Student: The target is C-X-C motif chemokine 10 from Macaca mulatta: IPLSRTVRCTCISISNQPVNPRSLEKLEIIPPSQFCPHVEIIATMKKKGEKRCLNPESKAIKNLLKAVSKERSKRSP

The starting minibinder is: GPKKAELELREYERVFDFPSRELFSPEALRFIDREMARAIRAGLSDDDAIERVARRARRWLIAHGEVDPSDGGDMFIIFFTAFLALKRYLQ

Predicted structure:
């Protein structure tokens, strides 16, 4: 982690509300950086482009991230 | 800037793009498929079917040790798995 003491994460709060996939436009996975020391998982909703942040500390979300990473390796760009 | 991964859910409606088989046992996935079939045959709308199946699936998964009830992130994953079951049923 860089010497900067300023944290500039995109997510301000974590939503635990269920996300209906039919309402979802996209899901972004942003790796840790010098500005945000933790992974951010951002769901953009179709309605008004509302963004909801999933909990990066969730065991279920960590497992999803591992599985997505594994699957992307197999597809090879 | 840091690299990011983006998952376009419309692009990932295909089964291999969402890793439900890596996340849940074959028994859990069969339960979810059966519950989806029951919900649609009972006349539930797509949205109501997804919600019912996701709620019942969570109870089943907790009872079978596949989901920790204190983990708030599981509902997104379970909802998406229920959505994929609906897509399979409608095909």
């Amino acid at each position: 982690i860089p010497l900067s003491r300023t944290v500039r994460c995109t997510c301000i709060s974590i939503s635990n509300q269920p996300v209906n996939p039919r309402s979802l436009e996209k899901l972004e996975i942003i790796p840790p950086s010098q500005f945000c020391p933790h992974v951010e998982i951002i769901a953009t909703m179709k309605k008004k482009g509302e963004k909801r942040c999933l909990n990066p500390e969730s065991k279920a979300i960590k497992n999803l991230l591992k599985a997505v990473s594994k699957e992307r390796s197999k597809r090879s760009p | 800037g840091p690299k990011k991964a983006e998952l376009e859910l419309r692009e990932y409606e295909r089964v291999f793009d969402f890793p439900s088989r890596e996340l849940f046992s074959p028994e859990a996935l069969r339960f979810i498929d059966r519950e989806m079939a029951r919900a649609i045959r009972a006349g539930l709308s797509d949205d109501d079917a997804i919600e019912r199946v996701a709620r019942r699936a969570r109870r089943w998964l907790i009872a079978h040790g596949e989901v920790d009830p204190s983990d708030g992130g599981d509902m997104f994953i379970i909802f998406f798995t229920a959505f994929l079951a609906l897509k399979r049923y409608l095909q």

Tutor: Every structure and outcome here is predicted, and none is measured.

Student: Is it true that P2G+A5Q+I50N would leave binding unaffected?

Tutor: No, predicted binding drops sharply. Originally, binder P2 touches target S33, A5 pairs its backbone with target I29, and I50 rests against target R22. The variant has no reliable placement, and no single replacement can be blamed.

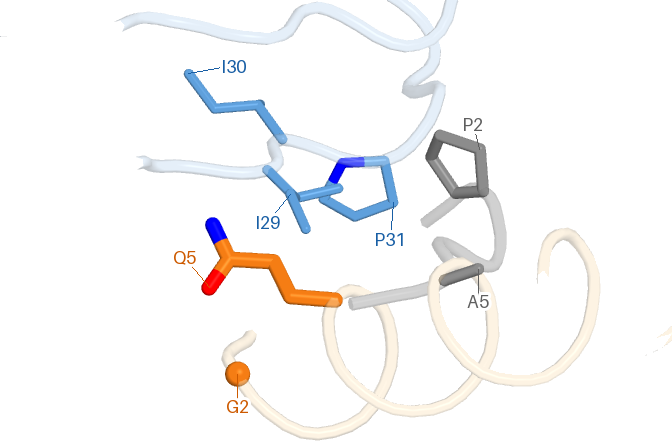
A5Q and P2G near target I29, I30 and P31, with old side chains gray, new ones orange and target residues blue. Here and below, any dashes link polar atoms that lie close in one sampled model; the discussion ignores those that don't recur across predictions.

Student: Would F83Y outcompete the starting design?

Tutor: Plausibly not; they look evenly matched. Either ring lies against target P21 and R22, so the added hydroxyl seems tolerated, although the binder shifts.

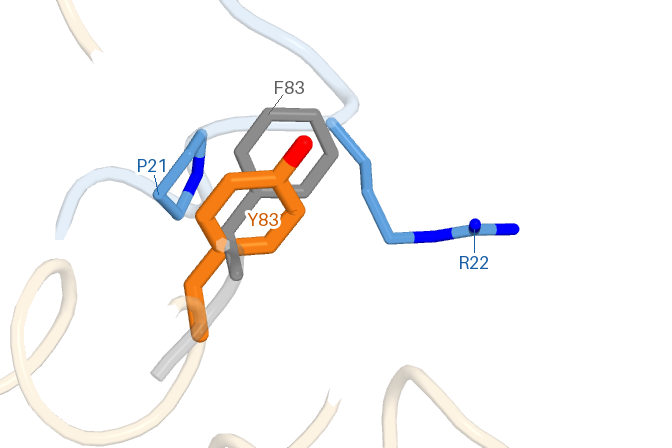
F83Y beside target P21 and R22.

Student: Suppose G73A were introduced. What would happen to binding?

Tutor: It is predicted to weaken greatly. Binder G73, in helix 4, grazes target S58, A60 and I61, and adding just a methyl leaves no dependable complex. Glycine's small size or backbone freedom may matter here.

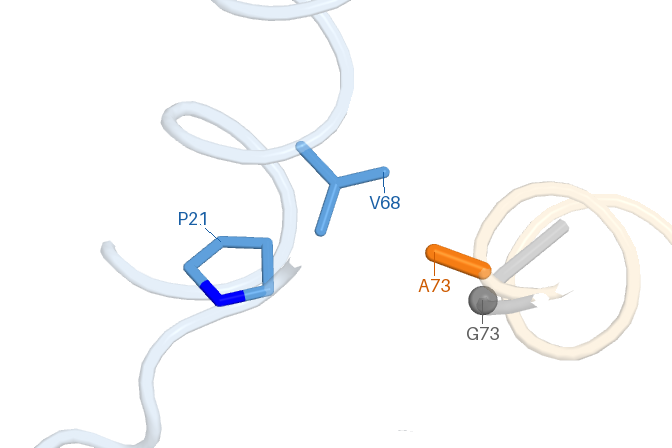
G73A with target P21 and V68.

Student: Relative to the start, would K3P+Y12L+F18R raise or lower binding?

Tutor: Raise it greatly, by prediction, making this the best design so far. In helix 1, L12 meets target L27, whereas tyrosine had no steady partner. P3 stays peripheral, and R18 gives up phenylalanine's contact with target L64. Leucine may fit the hydrophobic surface better, but its effect isn't isolated.

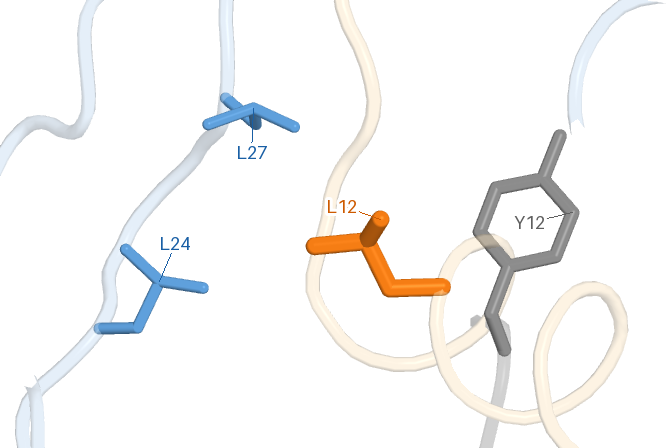
Y12L near target L24 and L27.

Student: Assuming K4H+E6T+D46K were built on that design, would it bind better?

Tutor: Probably not; it is expected to fall short, with some doubt. H4 keeps the contact with target P31, but T6 loses a salt bridge to target K26. K46 turns a bridge with target R22 into a pairing of positive charges, a plausible penalty.

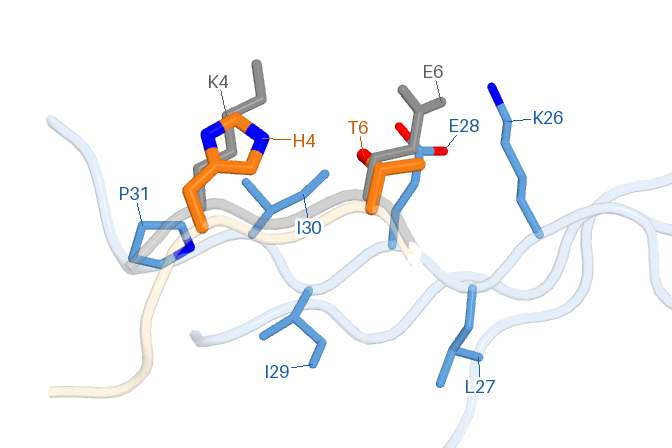
E6T and K4H along target K26 through P31.

Student: Is it true that V15I+G73E+F83Y would leave binding unaffected?

Tutor: No, modelled binding probably drops. I15 and Y83 keep their predecessors' partners. E73 reaches target L54, N55, S58 and I61, hydrogen-bonding to the N55 backbone. Partly burying a charge may cost more than these contacts return.

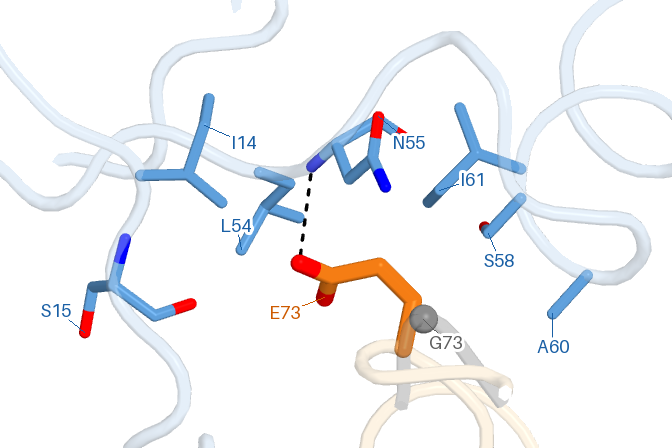
G73E among target L54, N55, S58 and I61.

Student: Would G72K outcompete the best design so far?

Tutor: Plausibly not; the predictions are even. Lysine leans on target N16, which glycine only skims, without evident benefit.

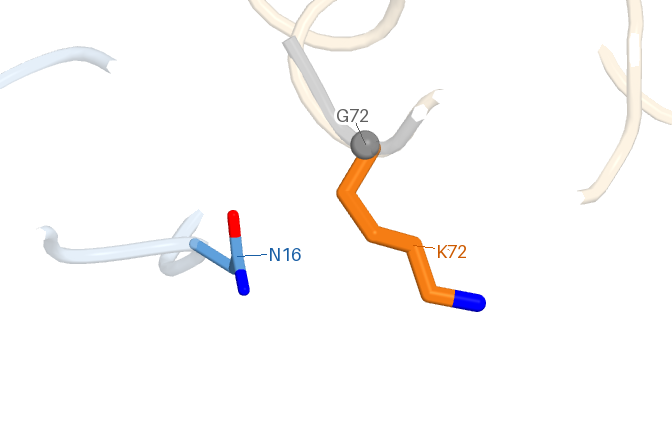
G72K beside target N16.

Student: Suppose P3I+E11Q+D71L were introduced. What would happen?

Tutor: Predicted binding weakens greatly, and no convincing complex forms. Binder P3 has little contact to lose, but E11 bridges to target R72 and D71 hydrogen-bonds to target S58. Glutamine lacks the charge and leucine the polar group, which may explain the loss.

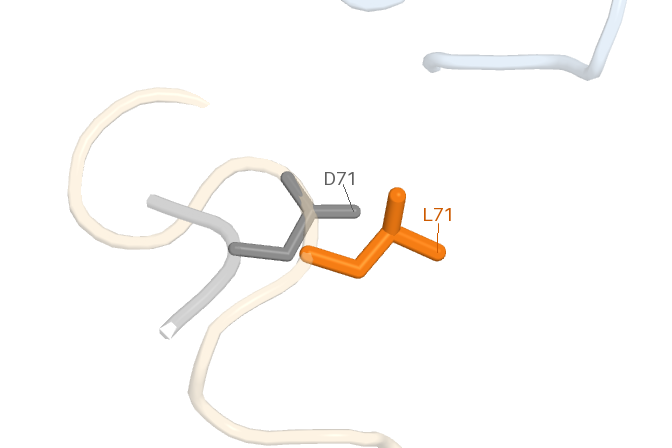
D71L, with the old binder overlaid on the new pose.

Student: Would E6K+G72N+G73V be expected to raise or lower binding?

Tutor: Lower it, most likely by a lot. K6 faces target K26 with a like charge instead of a salt bridge. N72 makes only glancing contact, and V73 loses glycine's light touch on the target. Repulsion and the loss of G73 could both contribute.

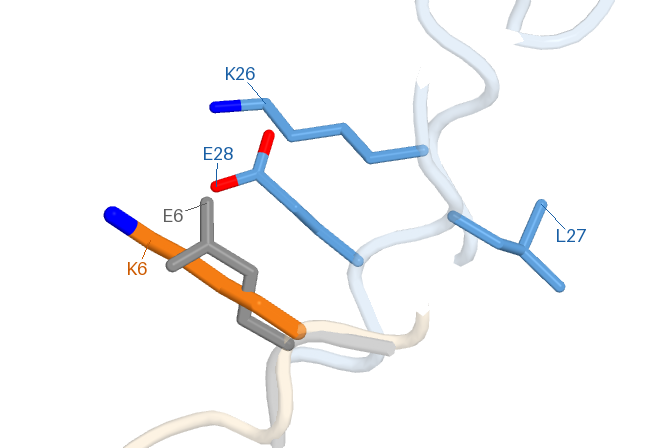
E6K near target K26, L27 and E28.

Student: Assuming K4H+P19L+D46L were built, would it beat the best design so far?

Tutor: Most likely yes, by a large predicted margin, so all three carry forward. Where proline only brushes target A67, L19 settles against target N63, L64 and A67. Leucine offers more nonpolar surface and suits a helix better. H4 adds target I30, while L46 trades the salt bridge with target R22 for packing against it. The credit can't be divided.

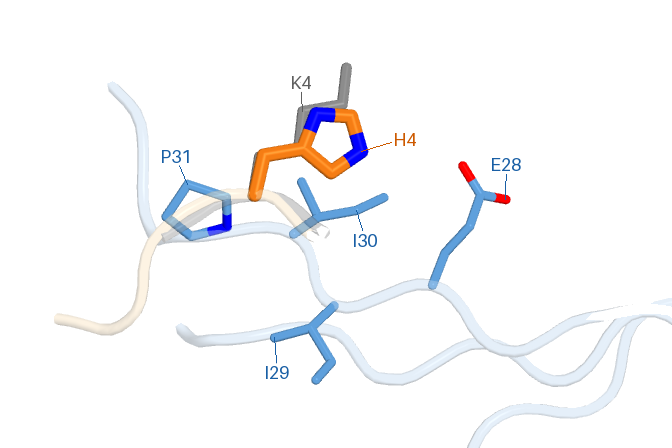
K4H beside target E28 through P31.

Student: Is it true that adding P2Y+R14Q+R55Y would leave binding unaffected?

Tutor: Yes, essentially, in the prediction. Y2 exchanges target I29 and V39 for P31, and Y55 remains marginal. Q14 sheds both attraction to target E71 and repulsion from target R75, which may cancel.

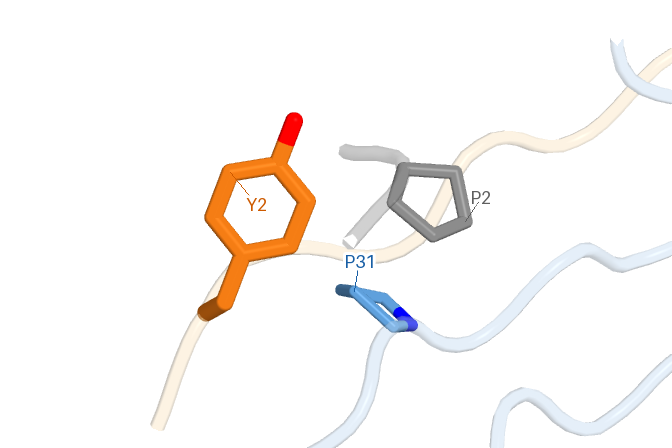
P2Y near target P31.

Student: Would E6T alone outcompete the best design so far?

Tutor: Plausibly not; they look level. Threonine retains contact with target K26 and E28, and the backbone hydrogen bond to target R72. The K26 salt bridge seems dispensable, perhaps because repulsion from E28 disappears with it.

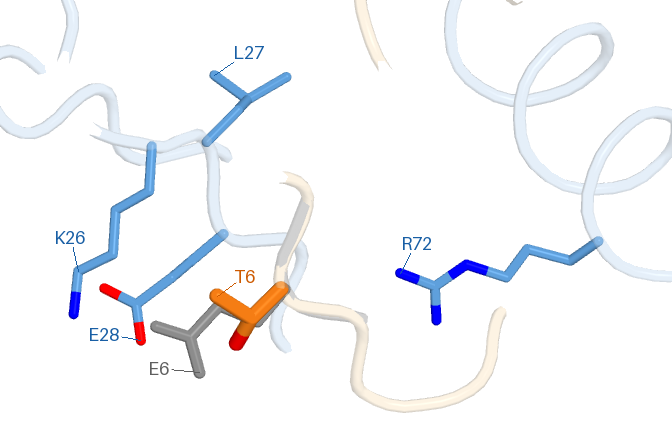
E6T with target K26, L27, E28 and R72.

Student: Suppose H4L were introduced. How would binding respond?

Tutor: Little change is expected. Histidine touches target I30 and P31; leucine touches target I29 and P31 and adds a backbone hydrogen bond. Binder P2 loses target I29, possibly offsetting that gain.

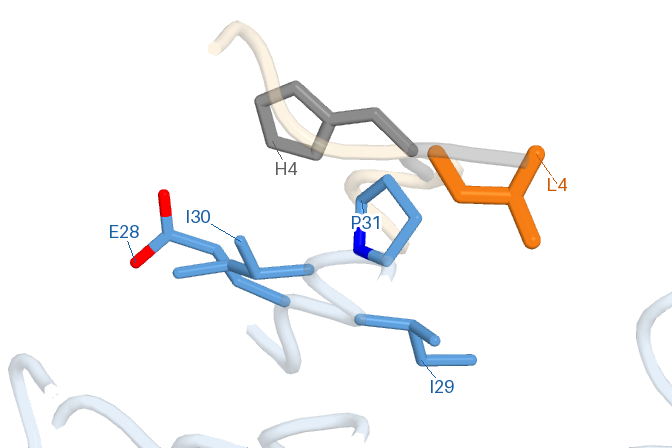
H4L beside target E28 through P31.

Student: Relative to the best design so far, would L7E+G73V+F80M raise or lower binding?

Tutor: Lower it steeply, the predictions say. Binder L7 pairs its backbone with target L27 and packs against target V68; glutamate does neither, and the binder shifts. M80 still meets target P21. Charge probably suits that hydrophobic site poorly, though G73V, scarcely touching target A60, is also suspect.

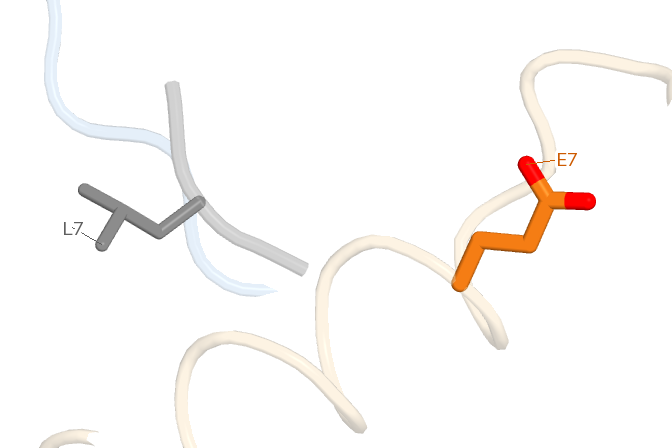
L7E, with the old binder overlaid on the new pose.

Student: Assuming D71Q+G73S+F79W were built, would it bind better?

Tutor: Probably not; computed binding is plainly weaker. W79 extends from target P18 to N20 and P21, but Q71 loses aspartate's hydrogen bonds to target S58 and the K59 and A60 backbone. That loss, or serine replacing glycine, may outweigh any benefit from the larger ring.

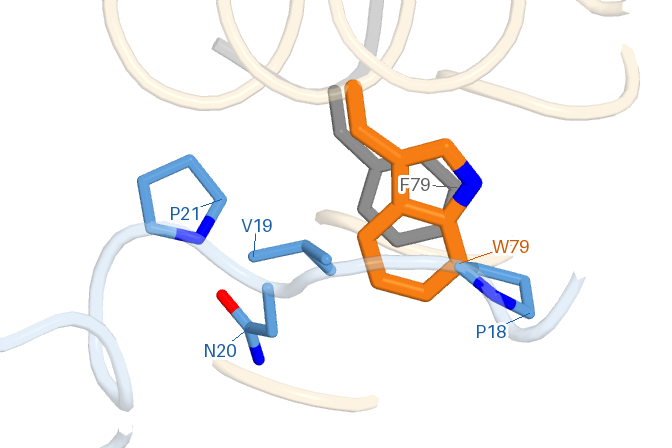
F79W against target P18 through P21.

Student: Is it true that F16M+L19Y+D71L would leave binding unaffected?

Tutor: No, predicted binding falls sharply, with no trustworthy arrangement to inspect. Binder F16 and L19 both normally touch target L64, and leucine cannot make D71's side-chain hydrogen bonds. Both variants containing D71L fare badly, but neither isolates it.

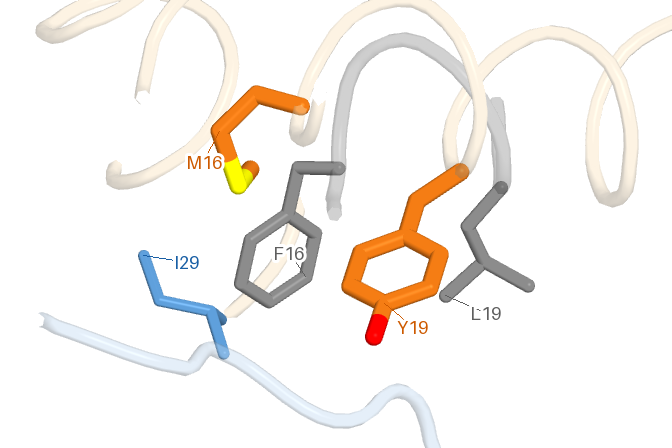
L19Y and F16M with target I29.

Student: Would D74I outcompete the best design so far?

Tutor: Yes, plausibly, by a slight predicted margin, and it is kept. Isoleucine rests on target A60, which aspartate hardly reaches. A nonpolar neighbor probably suits that methyl group, although binder D71 loses its hydrogen bond to target K59.

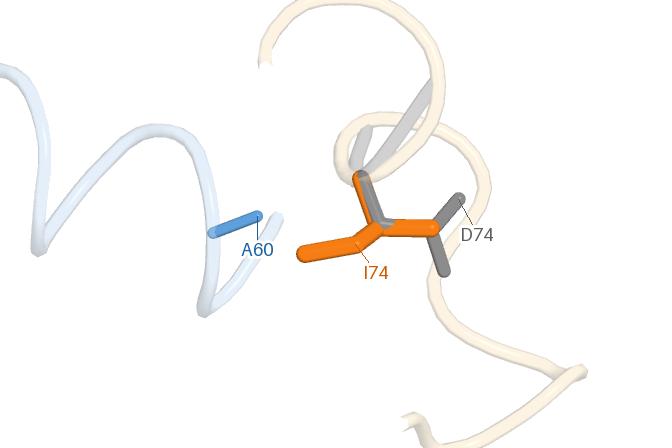
D74I beside target A60.

Student: Which design is best overall?

Tutor: The one carrying K3P+K4H+Y12L+F18R+P19L+D46L+D74I. Its interface is confidently modelled, and it is predicted to bind far better than the start: GPPHAELELRELERVFDRLSRELFSPEALRFIDREMARAIRAGLSLDDAIERVARRARRWLIAHGEVDPSDGGIMFIIFFTAFLALKRYLQ

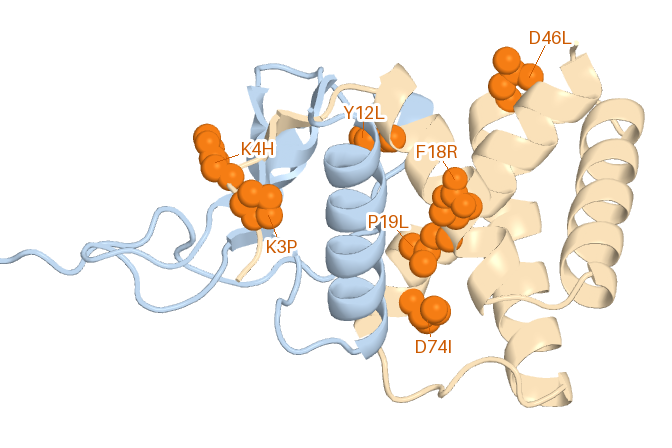
The final complex, with the target pale blue, the binder pale orange and side chains that differ from the start as orange spheres.

Student: What does this target want from a binder?

Tutor: The predictions favor backbone pairing supported by hydrophobic packing. Binder A5 and L7 pair with target I29 and L27. Nonpolar side chains at binder 12, 15, 16 and 19 cover target L27 and the helix bearing L64, A67 and V68. Aromatics at binder 76, 79, 80 and 83 cover the target's P18 to R22 stretch, while isoleucines at 74 and 77 meet target A60.

They also favor keeping binder D71 for its hydrogen bonds and glycine at 73, since every variant replacing either looks weaker, though only G73A is isolated. Binder 4, 6, 72 and 83 tolerate some change, and not every salt bridge is needed. On the less certain evidence of combined replacements, they disfavor charge at binder 7, proline at 19, and lysines facing target R22 or K26.